# Reading a nanobody interface, edit by edit

The target is an anti-sigma factor antagonist from Streptosporangiales.

Target sequence: MLEESRTTLVVIDMSGVEFCDSTGMNVLLAALKRLRERDGTLELAAPRPAVRKILQVTGLDSVFTVHEAVPEKLLTSEPQ

Starting nanobody, numbered sequentially: QVQLVESGGGLVQPRGSLRLSCAASGFTSNIELVSWYRQAPGKEREMVSTINIRKGPTNYSDSVKGRFTISRDNAKNTVYLHMNSLKPEDTAVYYCNAFNGNKNPWGQGTQVTVSS

All structures and binding effects here are computed predictions, not measurements.

## CDR1 and its neighbours

Problem: Is the L33F variant a stronger or weaker binder than the starting design?

Solution: Weaker, by prediction. Binder L33, in CDR1, nestles against target G59, L60 and V63. Phenylalanine is also hydrophobic, but yields no reliable pose, perhaps because its ring is too bulky.

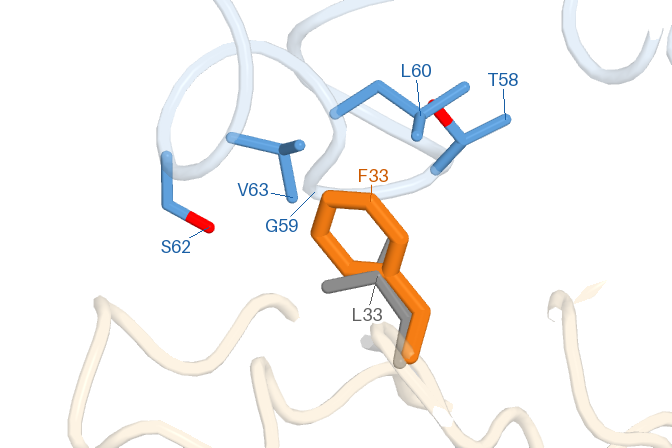
L33F overlaid on the earlier pose, old side chain gray and new orange, with target G59, L60 and V63 blue. In every panel, a dashed line is a polar contact in that particular model; the text goes by what most predictions agree on, which may be fewer bonds.

Problem: Does L33K improve, impair or maintain binding?

Solution: It likely impairs it greatly. No convincing complex emerges, plausibly because lysine brings a charge to the nonpolar patch that leucine covers.

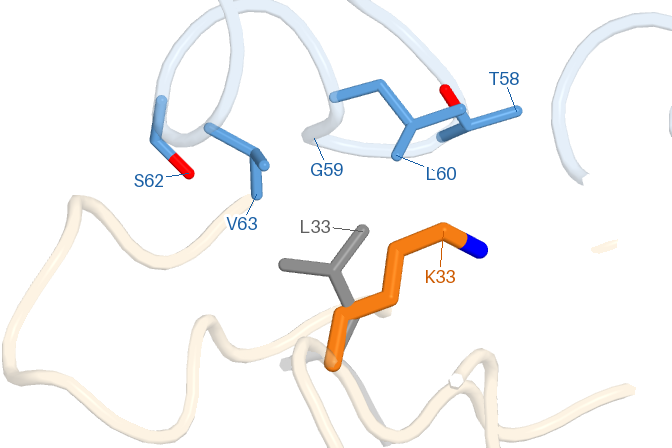
L33K overlaid on the earlier pose, near target L60 and V63.

Problem: Is binding lower or higher after N59Y?

Solution: Lower, as modelled. Binder N59, in CDR2, hydrogen-bonds to the backbone of target Q56 and V57. Tyrosine may be too large to substitute, though its placement is uncertain.

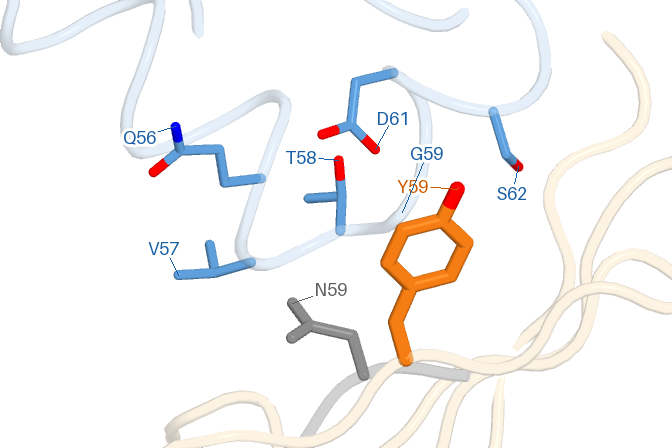
N59Y beside target Q56 and V57.

Problem: Is L33N/N59I/F99N a help, a hindrance or neither?

Solution: A large predicted hindrance, with no dependable pose. Binder L33 and F99, the CDR3 residue touching target S22 and L60, turn polar, while N59 loses its hydrogen-bonding amide. Any of these could contribute.

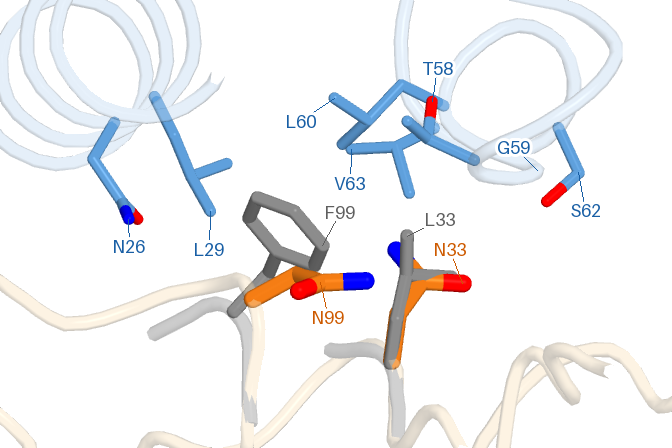
F99N and L33N overlaid on the earlier pose, near target N26, L60 and V63.

Problem: Does E32D make a stronger or weaker binder?

Solution: A stronger one, by prediction, and it becomes the running best. Binder E32 touches target L29, K33 and V63 and forms salt bridges with K33 and R36. The shorter aspartate keeps only the L29 contact and K33 bridge. Binder N30 gains packing against target K33, while binder K55 loses its bond to target S62. These contacts do not clearly explain the gain.

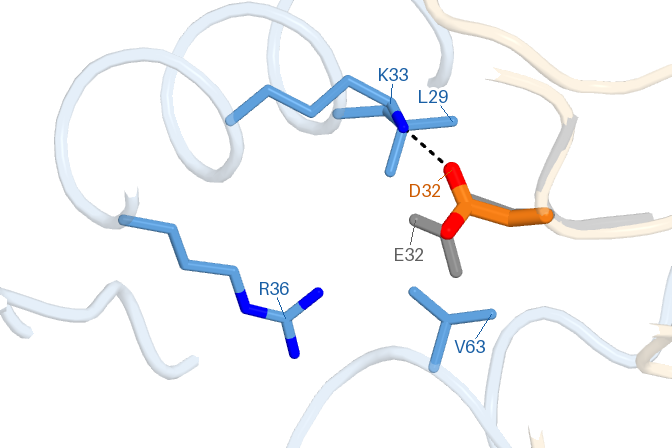
E32D with target L29, K33, R36 and V63.

## CDR3 and CDR2 against the target helices

Problem: Would A98S/N100D improve, impair or maintain binding?

Solution: It likely impairs it. In CDR3, position 98 makes no lasting contact either way, and 100 only grazes the target. The nanobody shifts, losing binder N30's hydrogen bond to target K33 and binder M47's packing against target T58. Neither edit can be singled out.

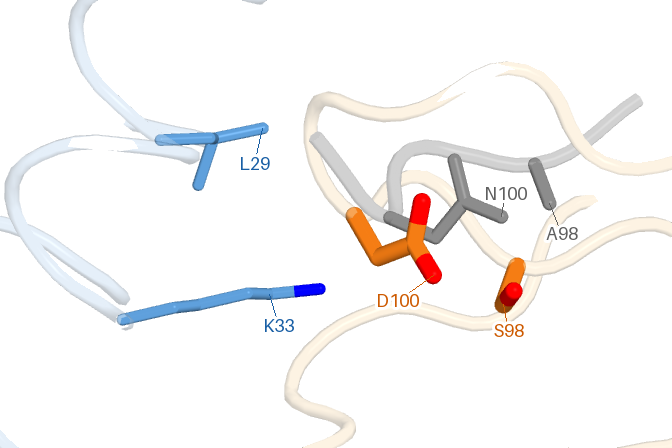
A98S/N100D with target L29 and K33.

Problem: Does binding rise or fall after P57R/K103A?

Solution: It is predicted to rise, and both edits carry forward. Binder R57 rests against target S62 as proline did. Binder K103 had no stable partner, whereas A103's backbone bonds to target N26. Binder S35 and Y37 gain bonds to the backbone of target T58 and V57, respectively, although binder N30 and M47 lose contacts. The new bonds may outweigh those losses.

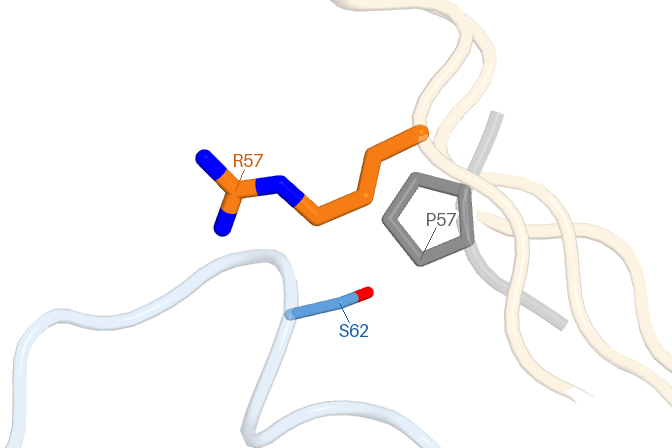
P57R beside target S62.

Problem: What is your verdict on N100D alone: help, hindrance or neither?

Solution: A major hindrance, as computed. Binder N100's backbone bonds to target K33, but D100 merely brushes it, despite their opposite charges. Binder A103 also loses its bond to target N26, and binder N104 its contact with target S22, suggesting that the loop loosens.

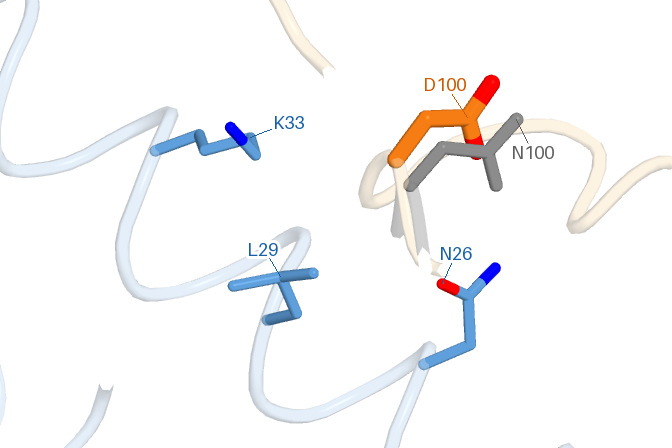
N100D with target N26, L29 and K33.

Problem: Is F99L/G101R/N104V stronger or weaker than the running best?

Solution: Far weaker, by prediction, with no trustworthy pose. Binder F99 spans target S22, N26, T58 and L60; binder G101 bonds through its backbone to N26, and binder N104 leans on S22. Losing the ring, glycine's flexibility or the amide could each matter.

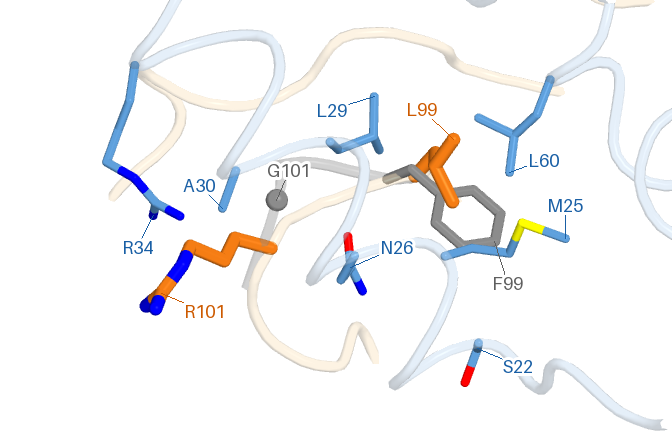
F99L and G101R overlaid on the earlier pose, near target S22, N26 and L60.

## Across the three loops

Problem: Does D32E/K55I/N102Q improve, impair or maintain binding?

Solution: It likely improves it, giving a new running best. Restored binder E32 keeps its contacts with target L29 and K33 and regains the R36 salt bridge. Binder position 55 remains without a steady partner, and Q102 retains the backbone bond to target N26. The bridge may help, but aspartate fared better earlier, and no edit is isolated here.

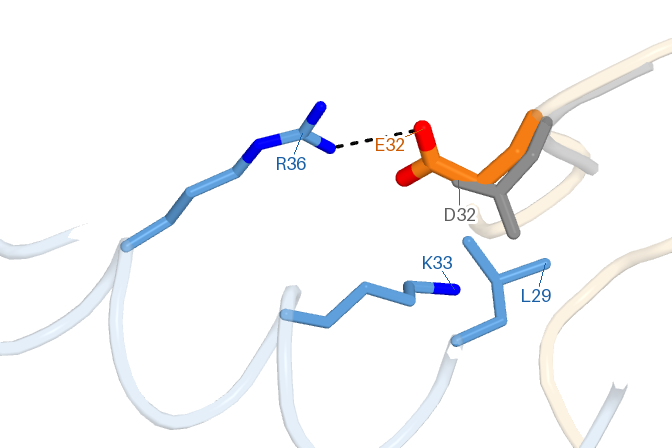
D32E with target L29, K33 and R36.

Problem: Is binding lower or higher after T58I/N100D?

Solution: Neither; predicted binding is essentially the same, and the edits are not kept. Binder position 58 has no lasting contact either way. This time D100 preserves the backbone bond to target K33, and binder R57 gains contacts with target S62. Aspartate's cost seems to depend on its surroundings.

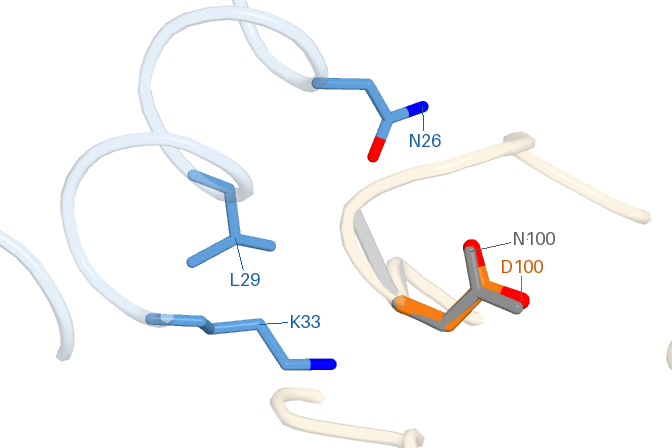
N100D beside target N26, L29 and K33.

Problem: Does N52G/G101R help, hinder or do neither?

Solution: It is expected to hinder binding severely, and the pose is unresolved. Binder N52 loses the side chain that bonds to target S62's backbone. Arginine at 101 may also distort CDR3 beside target N26.

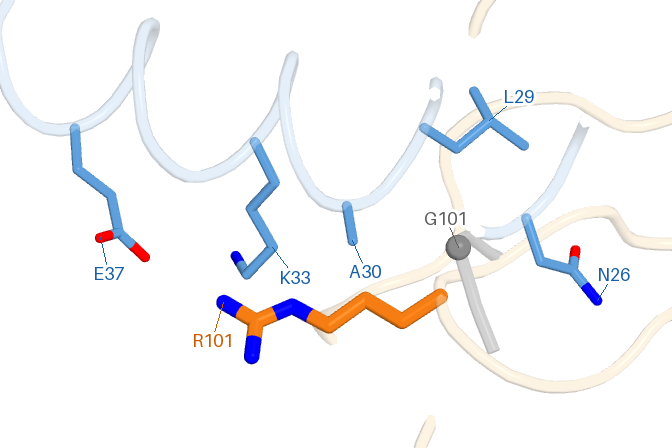
G101R with target N26, L29 and K33.

Problem: Which describes F99L/N104V: a stronger binder or a weaker one?

Solution: A much weaker one, as modelled. Even with binder G101 intact, no reliable complex appears. Leucine may cover less of target S22, N26, T58 and L60 than the ring does, and valine may suit polar S22 poorly.

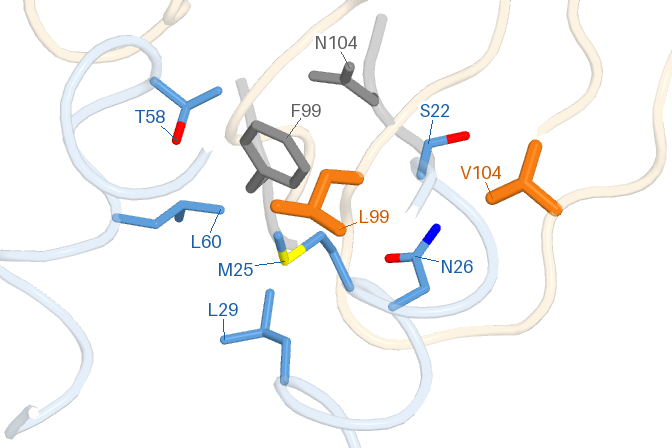
F99L/N104V with target S22, N26, T58 and L60.

Problem: Would T50Y/F99T improve, impair or maintain binding?

Solution: It likely impairs it sharply, leaving the docking uncertain. Binder T50, in CDR2, only skims target T58, G59 and S62. Tyrosine could crowd that spot, while threonine at 99 gives up the broad aromatic surface.

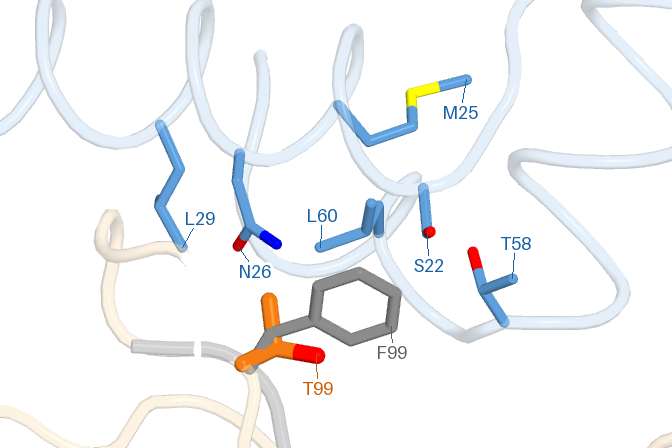
F99T with target S22, N26, T58 and L60.

## In and around CDR3

Problem: Is binding higher or lower after G101K/A103D?

Solution: Much lower, by prediction, with no settled pose. Both original residues reach target N26 through their backbones. Larger, charged side chains might obstruct that close approach.

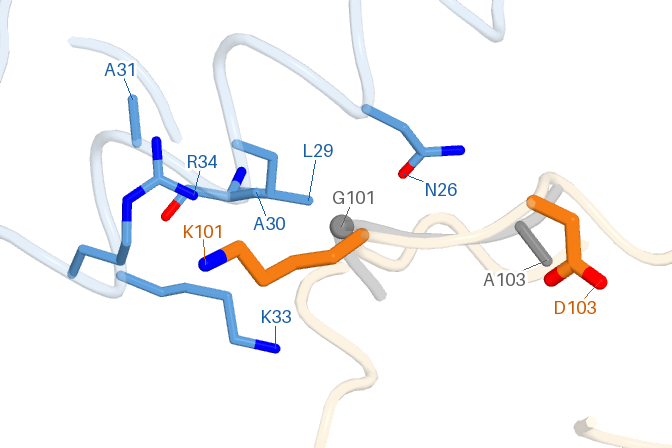
G101K/A103D overlaid on the earlier pose, near target N26, A30 and K33.

Problem: How would you judge N52K/G101S: help, hindrance or neither?

Solution: A large computed hindrance, without a credible pose. Lysine may not reproduce binder N52's bond to target S62, and even serine could restrict the backbone near target N26. Their effects cannot be separated.

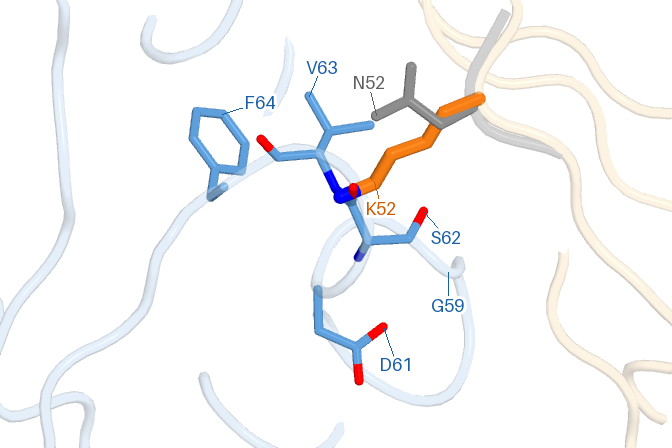
N52K overlaid on the earlier pose, near target D61, S62 and V63.

Problem: Does R54E/Q102S/N104Q bind more strongly or more weakly?

Solution: Far more weakly, as modelled. Binder R54 lies against target R36, so glutamate looks like a cure for charge repulsion, yet no clear pose results. Arginine's packing may be useful, or the other edits may disturb CDR3's contacts with target N26 and S22.

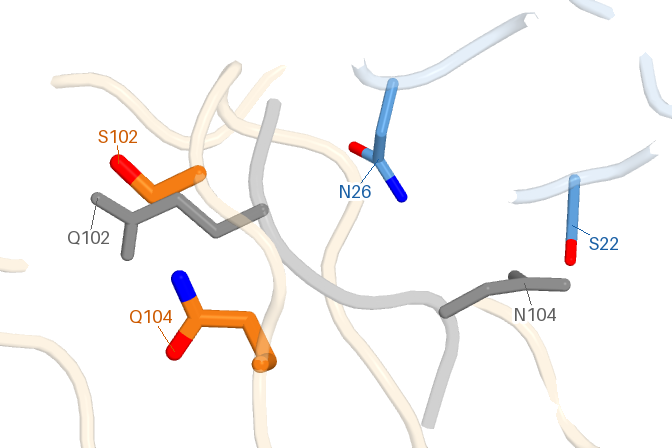
Q102S and N104Q with target S22 and N26.

Problem: Does N100Y improve, impair or maintain binding?

Solution: It likely impairs it greatly. Binder Y100 keeps the backbone bond to target K33 and adds one to N26, while binder M47 meets target V57. However, binder R54, A103 and N104 lose their respective contacts with target R36, N26 and S22. The same CDR3 losses accompany N100D alone, suggesting that position 100 helps shape the loop.

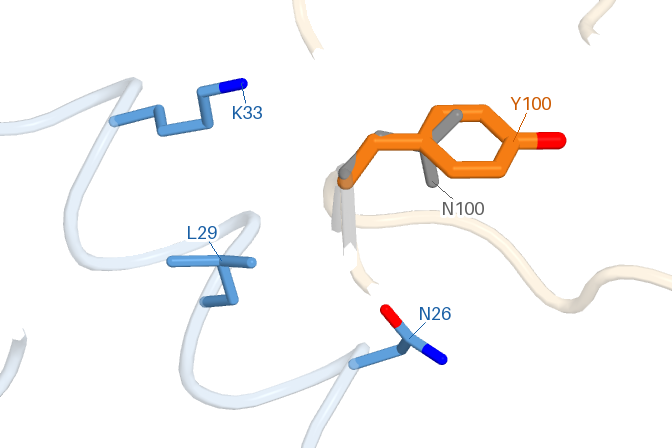
N100Y with target N26, L29 and K33.

Problem: Is binding lower or higher after A98S alone?

Solution: Far lower, by prediction. Binder A98 has no steady target contact, and serine only grazes target N26. Yet binder Y37 and N100 lose their bonds to target V57 and K33, and binder F99 parts from target N26. The added hydroxyl may disturb the base of CDR3.

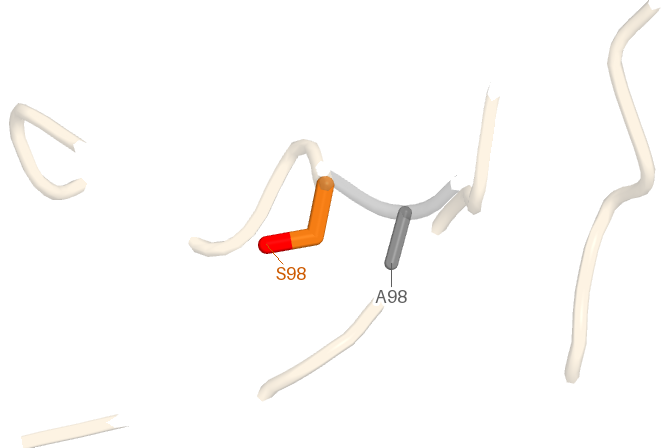
A98S, with no target residue close enough to draw.

## The whole interface

The best design carries K55I/P57R/N102Q/K103A, with E32 restored. It is predicted to bind far better than the start, with moderate confidence in its interface.

Final sequence: QVQLVESGGGLVQPRGSLRLSCAASGFTSNIELVSWYRQAPGKEREMVSTINIRIGRTNYSDSVKGRFTISRDNAKNTVYLHMNSLKPEDTAVYYCNAFNGQANPWGQGTQVTVSS

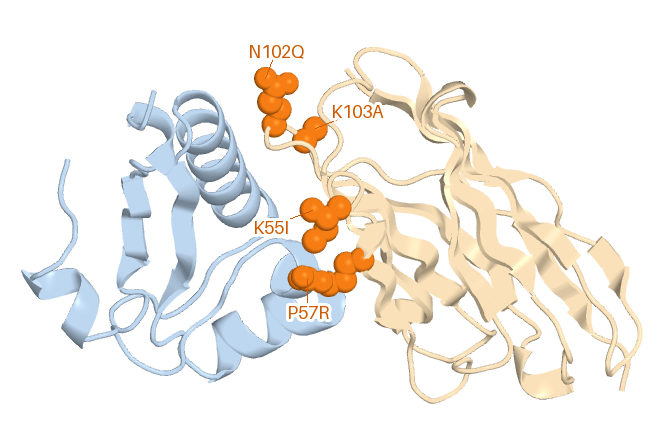
The final complex, target pale blue and binder pale orange, with side chains changed from the start as orange spheres.

The predictions favor leucine at binder 33 against target G59, L60 and V63, and apparently phenylalanine at binder 99, although that position changes only alongside others. An acidic residue at binder 32 pairs with target K33, and glutamate also reaches R36. The polar side chains of binder S35, Y37 and N52 bond to the backbone of target T58, V57 and S62.

They also favor a CDR3 whose backbone meets target N26 and K33, with binder A98, G101 and A103 kept small, N100 retained and N104 resting on target S22. They argue against bulk or charge at binder 33, tyrosine at 59 or 100, and serine at 98, where even a residue that scarcely meets the target can unsettle the interface.